# Side-chain substitutions in a minibinder against a luciferase domain-containing protein

An arginine on one of the target's helices meets two kinds of binder chemistry at once: hydrophobic side chains lie against it while a glutamate pairs with its charge. The target is a luciferase domain-containing protein from Sordariomycetes, and the binder is a helical, 70-residue minibinder. All structures and binding outcomes here are computed, not measured.

Target sequence: MSTTQYLVGGVVFASATLLAIAYRDYSAYCALGDHGLPGNFSGWCTQLRFTRNSRKDTTVPAPYDLATAAAAAGPHSAEAFLPAHLPARDGARPKIPGFTAPQRQVTDMASAAMKERMYGYLEALTRANPALLQYELSTLEGPVPALQLHRDQTRPKHLQRTRGEMAHIHPPDGSTHLSLSLADSRRIIETAWGQRHRLSGTMLGWGYTLVYAPRNENEFQQWKDFVAAAAKYACADIGKVQLVV

Starting binder: MSFFQVFIKYALKLIFFPDAGVKELQADIQENKDDQEFIESVEHMLDYMEEYEPEAADAVRKVREAVAAR

A model of the two together, with the target as the first chain:
Amino acid sequence: MSTTQYLVGGVVFASATLLAIAYRDYSAYCALGDHGLPGNFSGWCTQLRFTRNSRKDTTVPAPYDLATAAAAAGPHSAEAFLPAHLPARDGARPKIPGFTAPQRQVTDMASAAMKERMYGYLEALTRANPALLQYELSTLEGPVPALQLHRDQTRPKHLQRTRGEMAHIHPPDGSTHLSLSLADSRRIIETAWGQRHRLSGTMLGWGYTLVYAPRNENEFQQWKDFVAAAAKYACADIGKVQLVV
Amino acid sequence: MSFFQVFIKYALKLIFFPDAGVKELQADIQENKDDQEFIESVEHMLDYMEEYEPEAADAVRKVREAVAAR
């Protein structure tokens, strides 16, 4: 074979390898199913564009300047709404594929029974707080219900981009996105209960946090505290959130 | 339309095909001028793009003008 034939063969092999890598990534993206972005080529390209303005360091506390981040998030952002004691989550963090969107848990997923209880808790919390909260279709996650600040309430700064949405549960896996104070988001990350979204600090607030799906009763009780903390933060200047069992 | 749905429909066009993207979004803003959720979602997309997609600055400006003029 000539030198030119070897060079052409090398380029063809490298190109085929890159296409195979891209196709595996695309296939993994599509396998996550329906979500806020479509599970197709257009959605895959869109989330790739978000990569330019994203971070991979989602399992360590955000490297923000506290004064700047607190000013951007608004009042109460440095306040703790979680109980003082938060034991670390047992075991390794579940697997979250590295896409900028969607953010989904693909191991240690919640059972159907657990997810039913989690949705029931959001409904019960809404019914206990009819002036403060509403349970309506997500503004972020497509046609799934979400816990939101009641439409008649003035939105705090940290909920402006979500139009009052503070929590939604992912139907396939049972992980939850929460709009948390910076203090509570840090504690959840440090104790391995969750991680930041890759777009937190840019498209989303620094307190926008994924909490992992509950595996058991104790973790479900802890998850209720995380949801309650999001609701208390949302309502900190508005009213007292009545908690439910 | 949700915030992410607006990104899906318009953001890549505004970045890579700005004339077509601006024209499409100008028409959709006028058609949906009384849909507060749509308009708010467009404004949030523009705020993000203004800070993080500087190559699209001219397109962002034109779309903001269309929002204001509705």

That arginine is Arg49. Binder helix 1 covers it, along with target Leu37, Phe50, Leu140 and Met203. Helix 3 and the following loop reach a more polar stretch, including target Arg52, Asn53, Arg161 and Arg163. Each design below makes one substitution in the best design so far, initially the starting binder, and is compared with it.

## Phe3 to Leu

In this binder, Phe3 to Leu is predicted to leave binding about the same. Either side chain, at the start of helix 1, rests against target Met203, suggesting that this contact needs no aromatic ring. Binder Phe4 picks up target Leu37 and Phe50, while the binder's first two residues lose contacts. Phe3 stays.

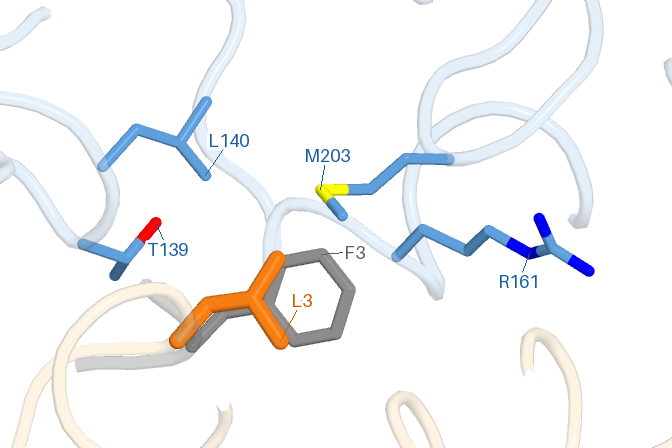
Phe3 to Leu, with the old side chain gray, the new one orange, and target Thr139, Leu140, Arg161 and Met203 blue. These views use one predicted model apiece and draw its polar contacts as dashes; the text counts only contacts that most of the models share.

## Tyr52 to Phe

In this model, Tyr52 to Phe appears to leave the binder no better or worse at binding. This helix 3 residue still lies against target Asn53 and Thr202. Its hydrogen bond to Asn53 comes from the backbone, which probably explains why the hydroxyl is dispensable. Tyr52 is retained.

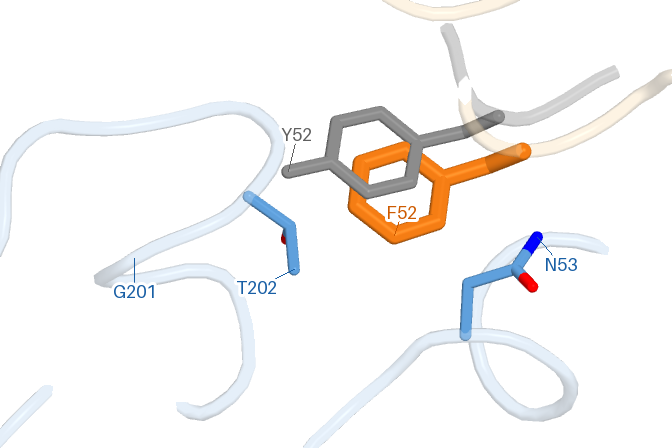
Tyr52 to Phe, beside target Asn53, Gly201 and Thr202.

## Ile15 to Val

The prediction for Ile15 to Val is affinity-neutral. Isoleucine in helix 1 leans on target Arg49, whereas valine, one carbon smaller, only grazes it. Binder Glu53 also loses its hydrogen bond to target Asn53. Neither loss seems costly, but valine is not carried forward.

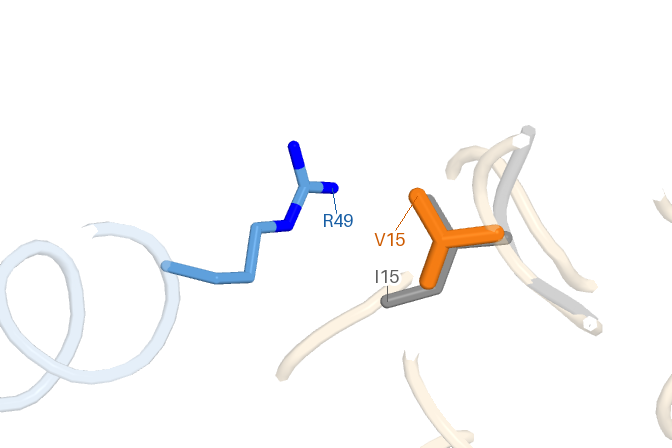
Ile15 to Val, next to target Arg49.

## Tyr48 to Trp

Here, Tyr48 to Trp reduces predicted binding. The helix 3 tyrosine hydrogen-bonds to target Asn53 and sits against Thr202 and Met203. Tryptophan is bulkier and lacks the hydroxyl, so it may fit poorly, but the variant cannot be placed reliably enough to tell. Tyr48 stays.

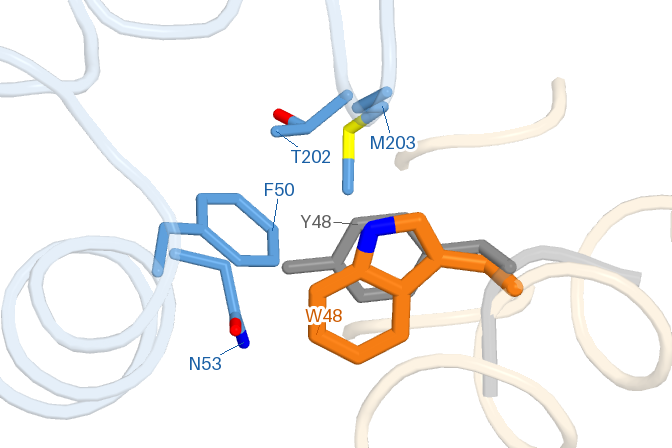
Tyr48 to Trp, with target Phe50, Asn53, Thr202 and Met203.

## Ile15 to Ala

As modelled, Ile15 to Ala leaves the binder worse at binding the target. Its position on the target is uncertain, so the new contacts are unknown. Since valine is tolerated, a reasonable inference is that this spot beside target Arg49 needs more hydrophobic bulk than a methyl group supplies. Ile15 stays.

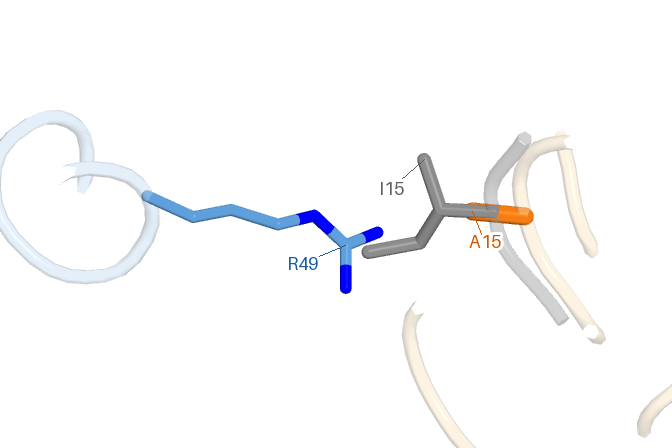
Ile15 to Ala, with target Arg49.

## Tyr52 to Asn

The computed verdict on Tyr52 to Asn is affinity-neutral. Asparagine still touches target Asn53 but gives up the backbone hydrogen bond and the Thr202 contact. Among other shifts, binder Glu40 gains a salt bridge to target Arg163, which might compensate. The starting binder remains the best design so far.

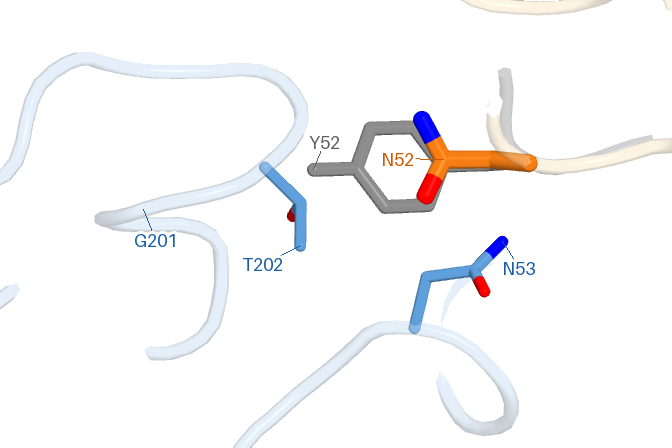
Tyr52 to Asn, near target Asn53, Gly201 and Thr202.

## Tyr52 to Trp

In this binder, Tyr52 to Trp is not expected to alter binding appreciably. Tryptophan reproduces tyrosine's contacts with target Asn53 and Thr202, including the backbone hydrogen bond. There seems to be room for a larger ring but no reward for it, and it is not adopted.

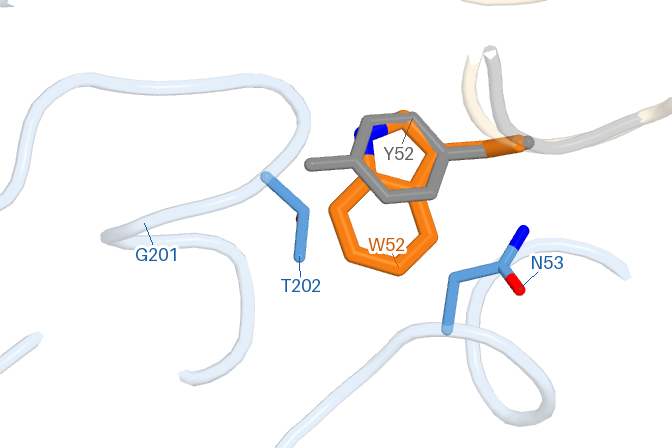
Tyr52 to Trp, alongside target Asn53, Gly201 and Thr202.

## Glu53 to Arg

In this model, Glu53 to Arg appears to make the binder far worse at binding. The glutamate, in the loop after helix 3, forms salt bridges with target Arg49 and Arg52 and a hydrogen bond with Asn53. No dependable bound structure emerges for the variant, but placing a positive charge beside two arginines plausibly turns attraction into repulsion. Glu53 stays.

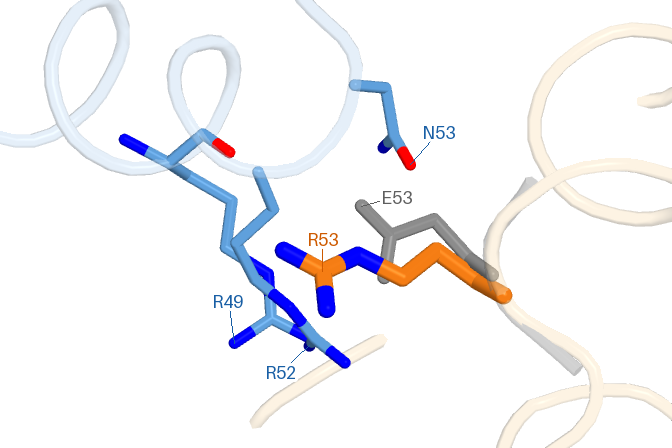
Glu53 to Arg, laid onto the earlier design's pose, with target Arg49, Arg52 and Asn53.

## Ala11 to Phe

The prediction for Ala11 to Phe is strongly affinity-enhancing. Alanine in helix 1 makes no consistent target contact, whereas phenylalanine reaches both Arg49 and Phe50. An aromatic ring suits an arginine's long, flat-ended side chain as well as another ring, and it probably fills unused space here. Binder Phe4 also gains target Gly36 and Leu37, although Met1 and Ser2 lose contacts and Glu53 loses its hydrogen bond to target Asn53. This becomes the best design so far.

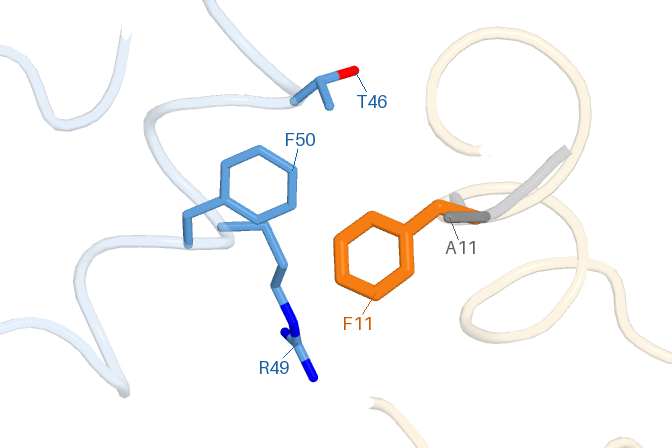
Ala11 to Phe, with target Thr46, Arg49 and Phe50.

## Tyr52 to Phe, revisited

In the binder carrying Phe11, Tyr52 to Phe again leaves predicted binding about the same. Contacts with target Asn53 and Thr202 persist, so the hydroxyl still seems to add little. Tyr52 is retained.

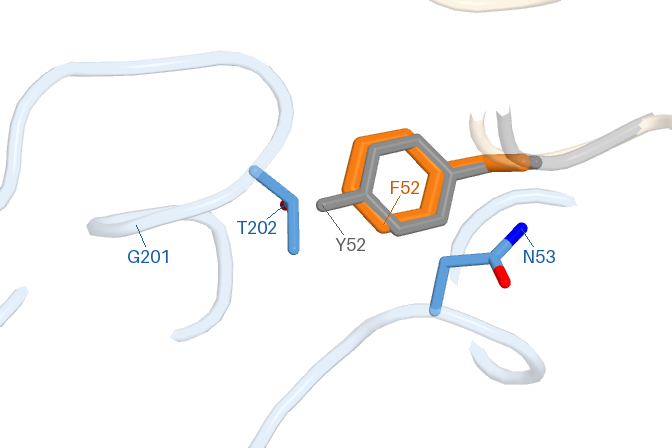
Tyr52 to Phe, shown with target Asn53, Gly201 and Thr202.

## Glu53 to Asp

As modelled, Glu53 to Asp leaves the binder much worse at binding. Aspartate keeps the salt bridge to target Arg49 but loses the one to Arg52, while binder Glu55 gains a bridge to Arg49. The charge is unchanged and the side chain is one methylene shorter, which suggests that placement of the carboxylate matters too. Glu53 stays.

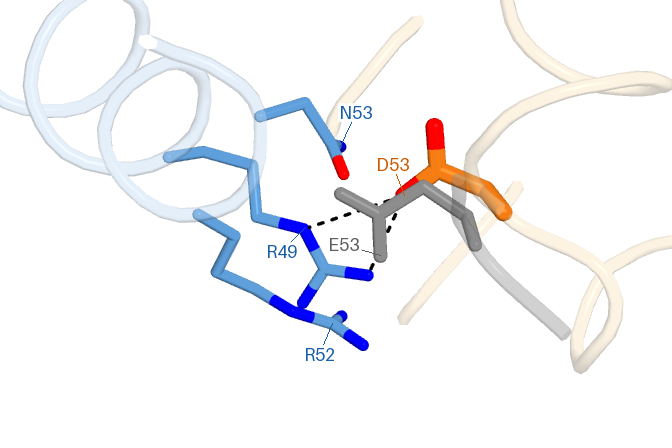
Glu53 to Asp, beside target Arg49, Arg52 and Asn53.

## Leu12 to Ser

The computed effect of Leu12 to Ser is strongly affinity-reducing. Leucine in helix 1 nestles against Cys45 and Arg49 on the target helix. Small, polar serine holds no lasting contact there, so lost hydrophobic packing is the likely cost, even though binder Glu53 regains its hydrogen bond to target Asn53. Leu12 stays.

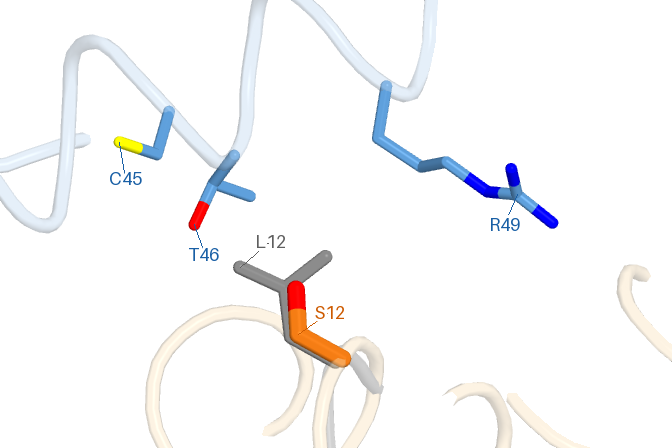
Leu12 to Ser, with target Cys45, Thr46 and Arg49.

## Leu12 to Tyr

In this binder, Leu12 to Tyr sharply reduces predicted binding. Tyrosine still contacts target Cys45 and Arg49 and even adds a hydrogen bond to the Cys45 backbone, so the contacts alone do not explain the drop. Taken with serine, the result hints that this position needs leucine's size and fully nonpolar character. Leucine is kept.

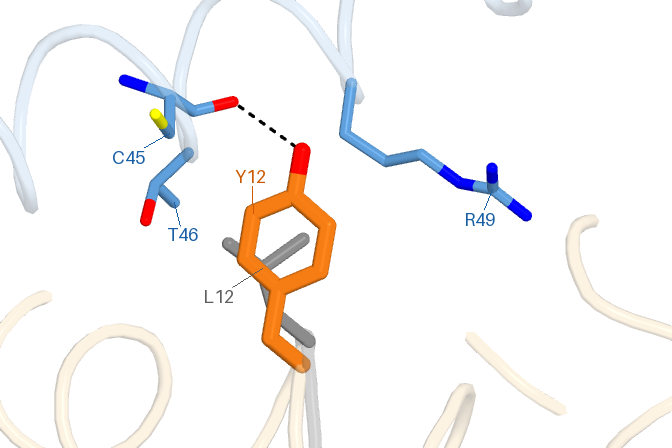
Leu12 to Tyr, near target Cys45, Thr46 and Arg49.

## Phe3 to Leu, revisited

In the model containing Phe11, Phe3 to Leu appears to make the binder better at binding. Both residues touch target Leu140 and Met203 and share a backbone-to-backbone hydrogen bond with Thr139. The differences lie next door: binder Ser2 now meets Leu140, while binder Phe4 trades target Gly36 for Ala101 and gains a backbone-to-backbone hydrogen bond with Leu140.

The smaller leucine may let the binder's N-terminus settle against this target loop. The same substitution is neutral in the starting binder, so its value seems to depend on context. Leu3 is carried forward with Phe11.

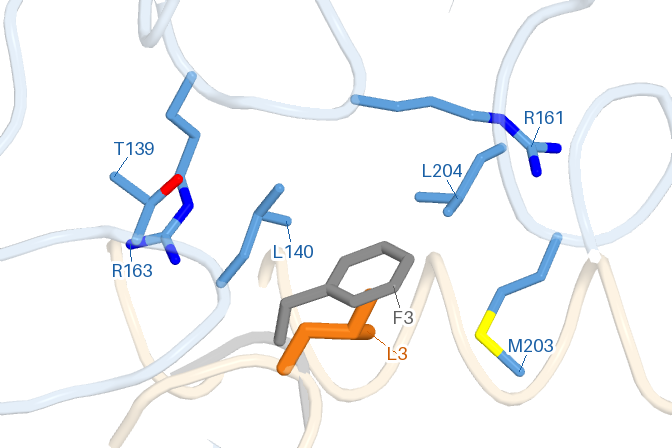
Phe3 to Leu, with target residues including Thr139, Leu140 and Met203.

## Ile8 to Gly

The prediction for Ile8 to Gly is affinity-enhancing. Isoleucine in helix 1 presses on target Leu37, Pro38 and Thr46, whereas glycine only brushes Leu37, Pro38 and Ser42. Its neighbours gain, however: binder Phe4 reaches target Gly36 and Leu199, and binder Gln5 reaches Gly36. Glycine usually costs helix stability, but removing the side chain may let this helix sit closer to the target. Gly8 is kept.

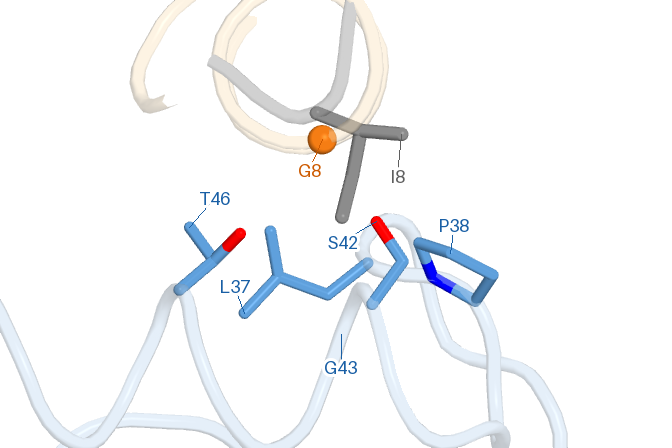
Ile8 to Gly, facing target Leu37, Pro38, Ser42 and Thr46.

## What the target wants from a binder

The best design overall combines Phe3 to Leu, Ile8 to Gly and Ala11 to Phe. It is predicted to bind far better than the starting binder, with a confidently modelled interface.

Final binder: MSLFQVFGKYFLKLIFFPDAGVKELQADIQENKDDQEFIESVEHMLDYMEEYEPEAADAVRKVREAVAAR

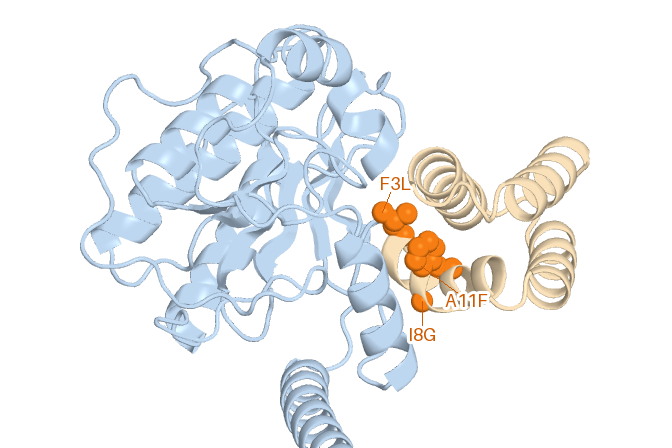
The whole final complex, with the target pale blue, the binder pale orange and the side chains that differ from the start as orange spheres.

The predictions favor a hydrophobic face on helix 1, with binder Phe4, Phe7 and Phe11 gathered around target Phe50, and Phe11, Leu12 and Ile15 against target Arg49. They prefer leucine to serine or tyrosine at position 12, and isoleucine or valine to alanine at 15. With Phe11 present, they favor leucine at 3, beside the target's Thr139 and Leu140 backbone, and then glycine at 8.

On the polar side, the favored design sets binder Glu37, Glu40 and Asp47 against the target's cluster of Arg155, Arg161 and Arg163, though no substitution tests these. Position 53 does best as glutamate, with both shortening and charge reversal heavily penalized. It bridges only to target Arg49 in the final model, so reaching Arg52 may not be the whole reason. The predictions also favor tyrosine over tryptophan at binder position 48, while position 52 accepts tyrosine, phenylalanine, tryptophan or asparagine about equally.